A leucine flanked by glycines sat in a loop at the middle of this site, with helices and a short stretch of strand around it. The target was a DUF433 domain-containing protein from Rhodobacterales, possibly just one domain of it, and the binder was an antibody Fv. All structures and binding effects described here were computed, and none was measured in a laboratory.

Target: MTATAHIDDLTVNEAAHLAGVSVRKVEKSCEEGIVHKKKYTGYLVKREVFHVPAETVVYTAALKNCANISPNKTFKKRLWRFLRTSRGLGGSFGVADLGEGLLLNLDAIAGTEWSHARSYLAAKNKYLTSDPEILGGEPIIKGTRITCRSVKGRVDAGDTLNDLVEDYDGEIPKEVFEVALTYANSHPVRGRPGAGKPWR

Starting Fv, numbered sequentially along each chain: VH: QVHLEESGGGLVKPGGSLRLSCVASGFTFSEYIMSWIRQAPGKGLEWLSYIQPLGYPISNADSMKGRFTISRDNARSSLYLQVHSLRVEDTAVYYCARLAFKEDTGAQVFDHWGQGTLVTVSS VL: QSALTQPPSASGTPGQRVTISCSGSSSNIGSYPVHWYQQLPGTAPKLLIYSNNKRPSGVPDRFSGSRSGTSASLAISGLRSEDEADYYCAALDFVTWYDVFGTGTKVTVL

The two are predicted to dock like this:
């Protein structure tokens, strides 16, 4: 029964990438006791890793984009509570009332990051999968053997996403390659060759 | 005790307008997302609109855009739905509901509903 | 805008187990937890199950829920006459970012 996380959870790496912050900044938010994390095996990552709610993208992006302000922990907790209780209905968080006359316009300061996070979650669920019988469980585009890592490899080598669309005769929409690239960028390969999953 | 009470329904001719109200008690109204949900006779539930604690942003079902306006008055602990250009198919019981955050799972659910107010659109 | 599909009716005798299915798509049940609402005759809906299988305070443990793939199920064990009601599933849909309700199932106790 349910180890089913809410599907709108992100790995710590995904949240950091989508927010444009370091993984360390997401981890620090958890260490401060503000963002709550859970450890479990997702459908693309074959081991237990920490996940955070998708609102973490907005939280960390907002703090990044307020770089000239050092909010205390009380305001950080109020911000986090607002994000968790508002749901981002209709794709927007609006304005957080952080008390003491402080209003934070989340749409202005992190609306782009939230829009990207929502689109990524939708596309990831729809288009990406892993199967232990296919390439050792490496994340792939559903219905293909195209790995997220290979999409990143093509782009790192100078190809555009339109080049990838053309190479597959338009049968795979650009949106699908975009999500595969975003996934790969948020999960860079750093391990030694060895037991398990040697990827070239 | 959380209580929500709707009012403002009634019989109205096609093309008419009504303002539905919902008075809240037993909780801090200004801290909650509020919603209108309707149910046509013998039919299922249809979500209409959400309104955030500050009165915006507002989210509406696509079928309601341009004819329905949700608003709130936090000083009076009241939620409103202004309905315009009413059609026979708008005949329904209209429910006020509170959207609440569940701490244990992070889900948001309609945890309290009013008893509804009936709108009948008939020639 | 899609609704979640439920059978229109289900029935049982007192003491039996009744299950109610709820079928959606990858954009709703496949992505988000399912909630269940009970509507007794002539009354407003009330929250019965949240987050697939959690019971609010006051809901008896003979009500249970599950989610798998793009489908969900509500089970009523030990059916009682007061369980005669309409039951609705609901979930968030990531295309619209608002809740969709199921078509409803009328449970009749024979």
């Amino acid at each position: 029964m349910t180890a089913t996380a809410h599907i709108d959870d992100l790995t710590v790496n995904e949240a950091a990438h989508l927010a444009g912050v370091s993984v360390r900044k997401v981890e620090k938010s958890c260490e401060e006791g503000i963002v709550h994390k859970k450890k479990y095996t997702g459908y693309l990552v074959k081991r237990e890793v920490f996940h955070v709610p998708a609102e973490t993208v907005v939280y960390t992006a907002a703090l990044k984009n307020c770089a000239n302000i050092s909010p205390n922990k009380t305001f950080k907790k109020r911000l986090w509570r607002f994000l968790r209780t508002s749901r981002g209905l209709g794709g927007s968080f609006g304005v957080a009332d952080l008390g003491e006359g402080l209003l934070l316009n989340l749409d202005a300061i992190a609306g782009t990051e939230w829009s990207h996070a929502r689109s990524y979650l939708a596309a990831k669920n729809k288009y990406l999968t892993s199967d232990p019988e296919i390439l050792g469980g490496e994340p792939i585009i559903k219905g293909t053997r195209i790995t997220c890592r290979s999409v990143k490899g093509r782009v790192d080598a100078g190809d555009t996403l339109n080049d990838l669309v053309e190479d597959y005769d338009g049968e795979i929409p650009k949106e699908v390659f975009e999500v595969a690239l975003t996934y790969a960028n948020s999960h860079p390969v750093r391990g030694r060759p060895g037991a398990g999953k040697p990827w070239r | 005790q959380v209580h929500l009470e709707e009012s403002g329904g009634g019989l109205v001719k096609p093309g008419g307008s009504l303002r539905l109200s919902c008075v809240a008690s037993g909780f801090t109204f200004s801290e909650y997302i509020m919603s209108w949900i309707r149910q046509a006779p013998g039919k299922g539930l249809e979500w209409l609109s959400y309104i955030q604690p500050l009165g915006y942003p507002i989210s509406n079902a696509d079928s309601m855009k341009g004819r329905f306006t949700i608003s709130r008055d936090n000083a009076r602990s009241s939620l409103y739905l202004q309905v315009h250009s009413l059609r026979v198919e708008d005949t329904a019981v209209y429910y006020c509901a509170r959207l609440a955050f569940k701490e244990d799972t992070g889900a948001q659910v309609f945890d309290h509903w009013g008893q509804g107010t009936l709108v009948t659109v008939s020639s | 805008q899609s609704a979640l599909t439920q059978p229109p009716s289900a029935s049982g005798t007192p003491g039996q187990r009744v299950t109610i299915s709820c079928s959606g798509s990858s954009s709703n049940i496949g992505s988000y937890p399912v909630h269940w609402y009970q509507q007794l005759p002539g009354t407003a809906p009330k929250l019965l199950i949240y987050s697939n299988n959690k019971r609010p305070s006051g809901v008896p443990d003979r009500f249970s829920g599950s989610r798998s793939g793009t489908s969900a199920s509500l089970a009523i064990s030990g059916l009682r006459s007061e369980d005669e009601a309409d039951y609705y599933c609901a979930a968030l849909d990531f295309v619209t970012w608002y809740d969709v309700f199921g078509t409803g199932t009328k449970v009749t106790v024979l």

At the outset, the heavy chain covered the target from Arg81 to Val95, including that leucine, Leu89. The light chain met the target's N-terminal loop at His6 to Asp8 and its helix at Arg118 and Ala122. Each round altered the template, meaning the best design so far, and was judged against it.

In the first round, light-chain Pro33Ala left predicted binding about the same. The CDR-L1 proline had rested against the target's His6, whereas alanine made no steady contact. That packing apparently contributed little, and the template kept its proline.

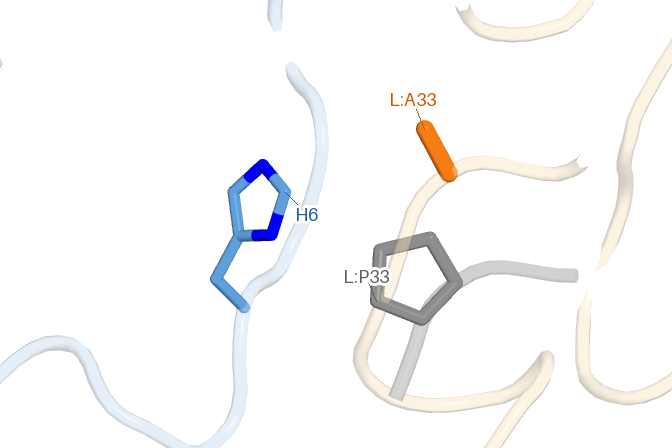
Light-chain Pro33Ala beside His6, with the old side chain gray, the new one orange and the target's residues blue. Only one of the repeated predictions is pictured each time, with dashes for its possible hydrogen bonds; the discussion ignores those that don't recur across predictions.

Following heavy-chain Gln108Glu, predicted affinity decreased. This CDR-H3 glutamine had hydrogen-bonded to the backbone of the target's Thr85 and lain against Thr85 and Arg87. The variant could not be docked with confidence, so its contacts were unknown. An amide can donate a hydrogen bond to a backbone carbonyl and a carboxylate cannot, which may explain the loss. Glutamine stayed.

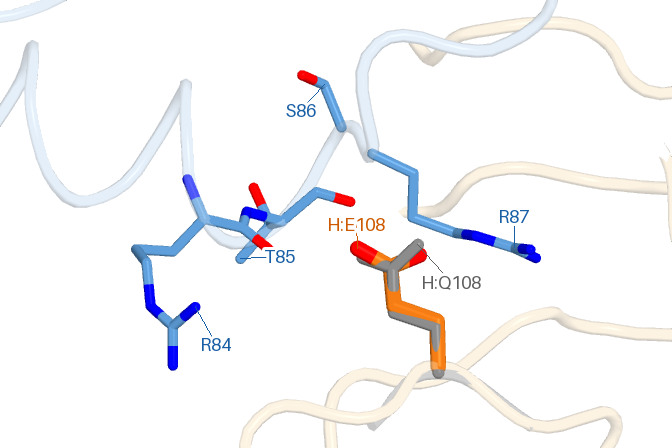
Heavy-chain Gln108Glu, laid onto the earlier design's pose, with target residues Arg84 to Arg87.

As for light-chain Ser26Ala, modelled binding was essentially unaffected. Both residues only grazed the target's Asn125 from CDR-L1, so the hydroxyl seemed to be doing little at this stage. Serine was retained.

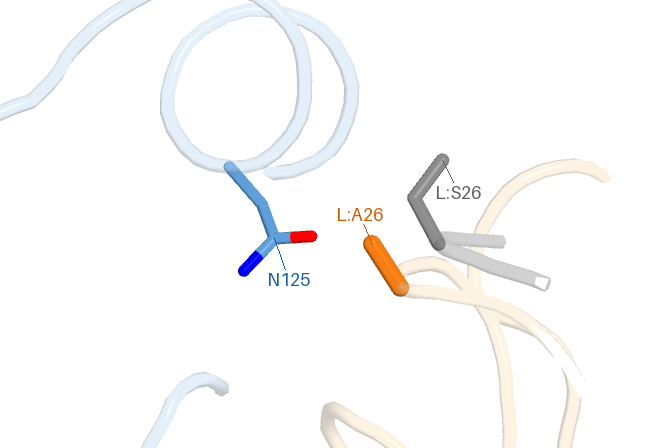
Light-chain Ser26Ala near the target's Asn125.

With heavy-chain Tyr56Phe/Leu99Lys and light-chain Ser31Glu/Leu92Thr, the target was predicted to be held more weakly. In the template, Tyr56 had leaned on the target's Val95, Ser31 on its Ile7, and Leu92 had brushed its Arg87, while Leu99 had no steady contact. The variant gave no reliable pose. Either new charge might have been poorly accommodated, but no single change could be blamed, and all four were dropped.

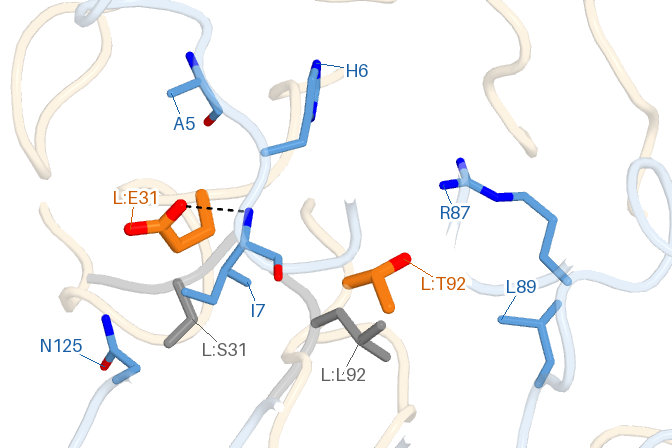
Light-chain Ser31Glu/Leu92Thr with the target's Ala5, His6, Ile7, Arg87, Leu89 and Asn125.

After light-chain Leu92Phe, computed affinity rose sharply. Where the CDR-L3 leucine had scarcely reached the target's Arg87, phenylalanine packed against both Arg87 and Leu89. Heavy-chain Gln52 also gained a hydrogen bond to the target's Ser86, and light-chain Trp97 bonded to the backbone of Arg87 and settled against Gly88. The larger, flat ring probably filled spare room and seated the target loop better against both chains. This became the template.

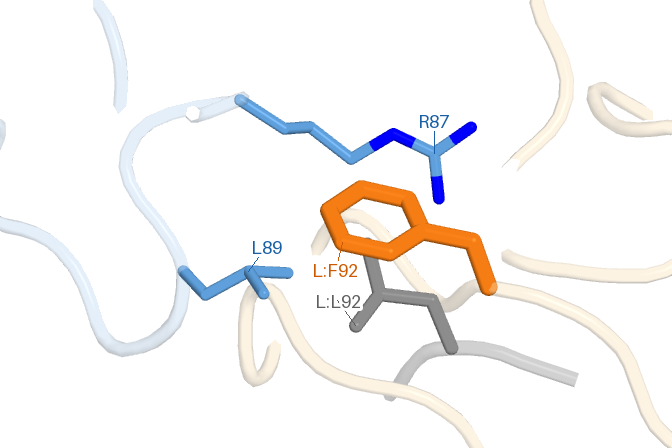
Light-chain Leu92Phe with the target's Arg87 and Leu89.

In the case of heavy-chain Pro53Gln, predicted binding suffered badly. Neither residue at this CDR-H2 position touched the target steadily, and the one gain was a hydrogen bond from light-chain Trp97 to the backbone of the target's Gly88. The contacts did not account for the result, and the change was set aside.

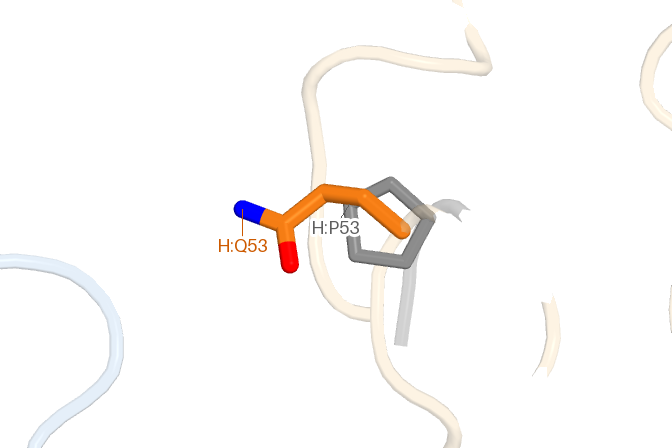
Heavy-chain Pro53Gln, with no target residue close enough to be drawn.

With light-chain Phe94Leu in place, the target was expected to be held more tightly. The CDR-L3 phenylalanine had lain on the target helix at Leu121, Ala122 and Asn125. Leucine kept the latter two, and the backbone of light-chain Ser26 gained a hydrogen bond to Asn125. A smaller hydrophobic side chain may have let the light chain settle more snugly against the helix. Leu94 was carried forward.

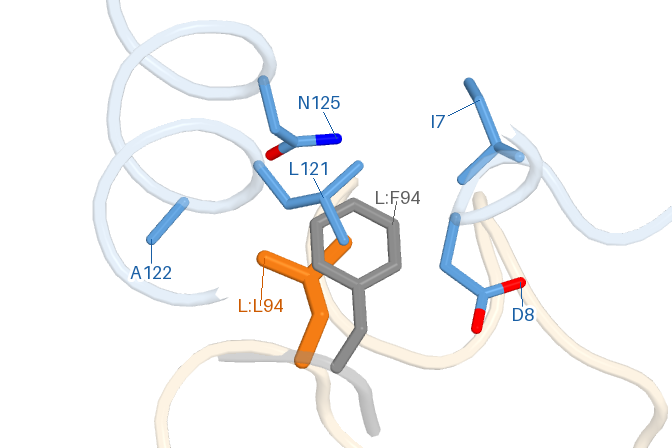
Light-chain Phe94Leu with the target's Ile7, Asp8, Leu121, Ala122 and Asn125.

Following light-chain Gly30Tyr, predicted affinity was roughly maintained. Glycine had only skimmed the target's Ile7. Tyrosine reached out from CDR-L1 to the target's Tyr43, and light-chain Pro33 picked up Ile7. The extra packing, probably too peripheral to matter, brought no clear benefit, so glycine remained.

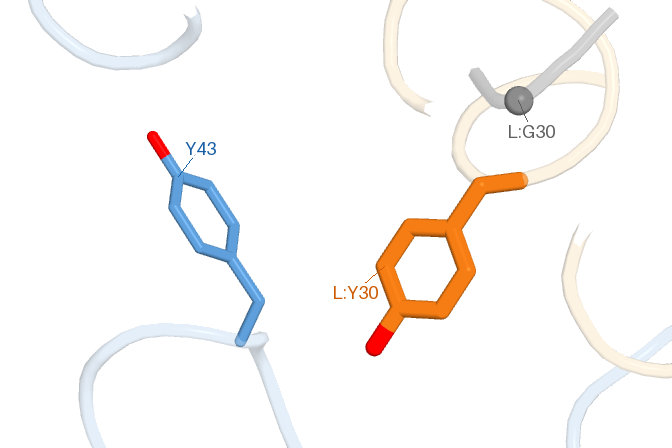
Light-chain Gly30Tyr and the target's Tyr43.

For heavy-chain Gln52Lys/Tyr56Phe/Gln108Asn with light-chain Phe92Leu, modelled binding worsened. Lys52 bonded to the backbone of the target's Ser92 instead of to Ser86, while Phe56 preserved the contact with Val95. The shorter Asn108 lost the bond to the target's Thr85 backbone, and Leu92 kept Leu89 but gave up Arg87. Heavy-chain Ser59 and light-chain Trp97 also lost their bonds to the backbone of the target's Leu89 and Arg87, respectively. The grip on the central loop seemed to have loosened at several points, though the changes could not be separated. None was kept.

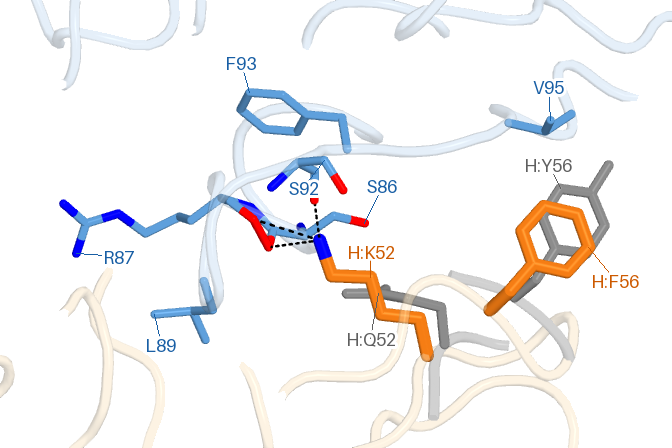
Heavy-chain Gln52Lys/Tyr56Phe with the target's Ser86, Arg87, Leu89, Ser92, Phe93 and Val95.

With heavy-chain Tyr50Phe and light-chain Ser26Tyr/Phe92Asp/Tyr98Asp, the predicted hold on the target was far weaker. Tyr50 and Phe92 had both packed against the target's Leu89, Tyr98 had lightly touched Leu89 and Gly90, and Ser26 had bonded to Asn125 through backbone and side chain. No trustworthy pose emerged. Two carboxylates beside a hydrophobic leucine were a plausible cause, but so was the added bulk at position 26. The template stood.

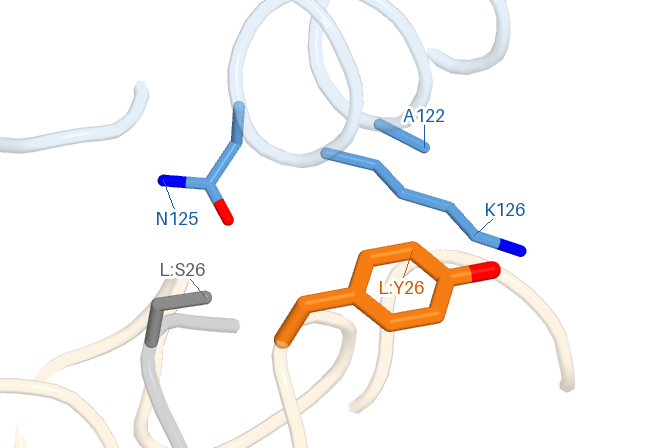
Light-chain Ser26Tyr with the target's Ala122, Asn125 and Lys126.

After light-chain Ser27Asn, computed affinity fell steeply. The CDR-L1 serine had made only glancing contact with the target's Asn125, and asparagine formed a hydrogen bond to it. The contacts thus offered no explanation, and showed that an added hydrogen bond need not mean a better design. Serine was kept.

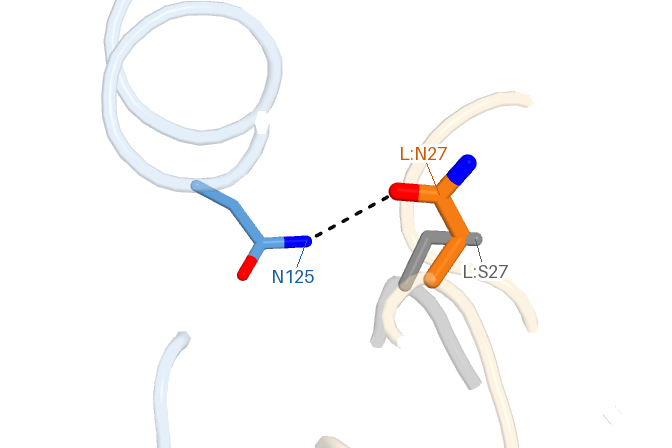
Light-chain Ser27Asn beside the target's Asn125.

As for heavy-chain Tyr50Arg, predicted binding deteriorated greatly. Arginine still lay against the target's Leu89, as the CDR-H2 tyrosine had. However, heavy-chain Ser59 lost its bond to the Leu89 backbone, and light-chain Trp97 lost both its backbone bond with the target's Gly90 and its packing on Leu121. A flexible, charged side chain was probably a poor substitute for an aromatic wall beside that leucine. Tyrosine stayed.

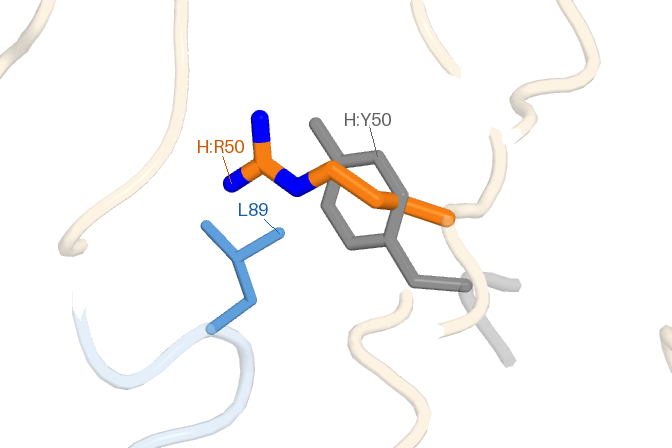
Heavy-chain Tyr50Arg against the target's Leu89.

With heavy-chain Pro53Gln/Tyr56Thr/Thr105Ser and light-chain Ser31Gly, the target was predicted to be held more tightly. Gln53 now brushed the target's Phe82, Thr85 and Ser86, and Ser105 brushed His6, where neither predecessor had made steady contact. Thr56 gave up the packing on the target's Val95, while Gly31 kept serine's backbone-to-backbone bond with Ile7.

Nearby in CDR-L3, light-chain Leu94 exchanged the target's Ala122 for Ile7 and Leu121, the backbone of Val95 bonded to the target's Arg118, and Trp97 left Leu121. That reseating may have supplied the gain, but no one change could take the credit. Pro53Gln had done very poorly alone in an earlier template, so its effect either depended on context or was outweighed here. All four changes entered the template.

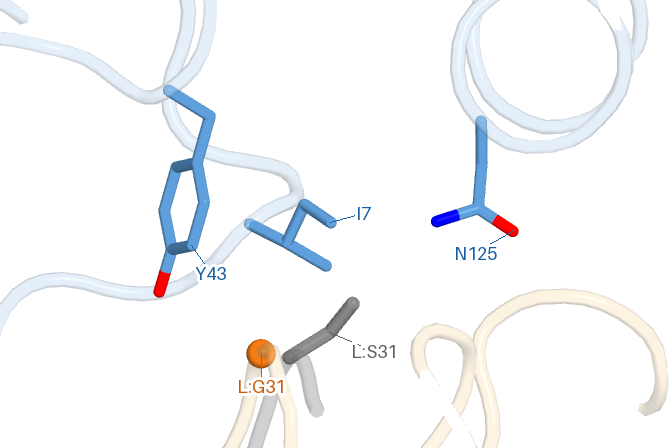
Light-chain Ser31Gly with the target's Ile7, Tyr43 and Asn125.

Following light-chain Leu94His, predicted affinity dropped sharply. Leucine had bridged the target's Ile7 and Asp8 to its Leu121 and Asn125, whereas histidine retained only Asn125. Light-chain Ser26 lost a hydrogen bond to Asn125, light-chain Phe92 came off Leu89, and heavy-chain Gln52 switched from the target's Ser86 to its Phe93 backbone. A polar ring apparently fitted this partly greasy gap badly, and leucine was retained.

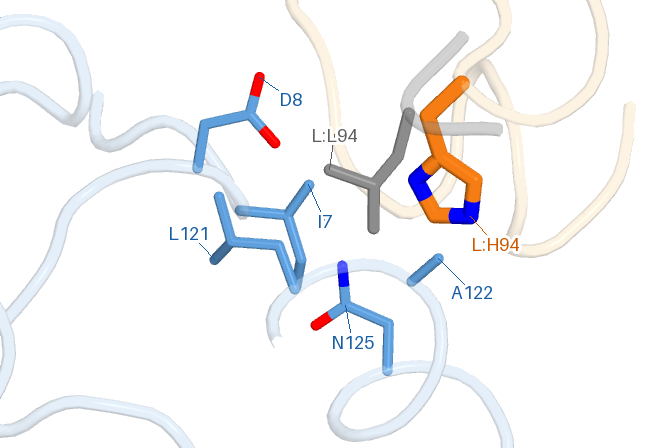
Light-chain Leu94His with the target's Ile7, Asp8, Leu121, Ala122 and Asn125.

The best design overall came from the thirteenth round and carried heavy-chain Pro53Gln/Tyr56Thr/Thr105Ser and light-chain Ser31Gly/Leu92Phe/Phe94Leu. Its interface was modelled with confidence, and its predicted binding was far better than that of the starting Fv.

Final Fv: VH: QVHLEESGGGLVKPGGSLRLSCVASGFTFSEYIMSWIRQAPGKGLEWLSYIQQLGTPISNADSMKGRFTISRDNARSSLYLQVHSLRVEDTAVYYCARLAFKEDSGAQVFDHWGQGTLVTVSS VL: QSALTQPPSASGTPGQRVTISCSGSSSNIGGYPVHWYQQLPGTAPKLLIYSNNKRPSGVPDRFSGSRSGTSASLAISGLRSEDEADYYCAAFDLVTWYDVFGTGTKVTVL

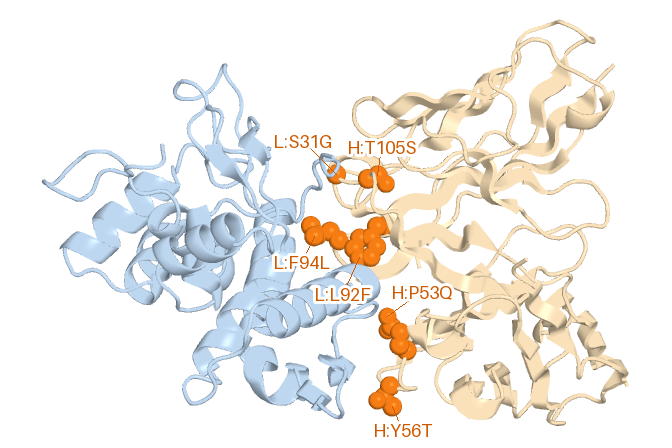
The whole final complex, with the target pale blue, the binder pale orange and side chains that differ from the start as orange spheres.

Taken together, the predictions favored an aromatic enclosure for the target's Leu89, formed by heavy-chain Tyr50 and light-chain Phe92 and Trp97. They favored leucine over phenylalanine or histidine at light-chain 94, between the target's Ile7 and Leu121. Neutral amides suited the approach to the central loop, with heavy-chain Gln108 bonding to the target's Thr85 backbone and Gln52 to Ser86, although Gln52 was never changed alone. The final model also relied on contacts that went untested: heavy-chain Glu103 paired with the target's Arg81, Phe101 on Arg84 and Thr85, and Leu54 and Pro57 on the stretch from Ser92 to Asp97.

The predictions argued against arginine at heavy-chain 50, glutamate at heavy-chain 108 and asparagine at light-chain 27, while light-chain 30 and 33 tolerated the substitutions tried. Above all, they favored close, uncharged packing around the target's Leu89 and Ile7 over extra contacts at the rim.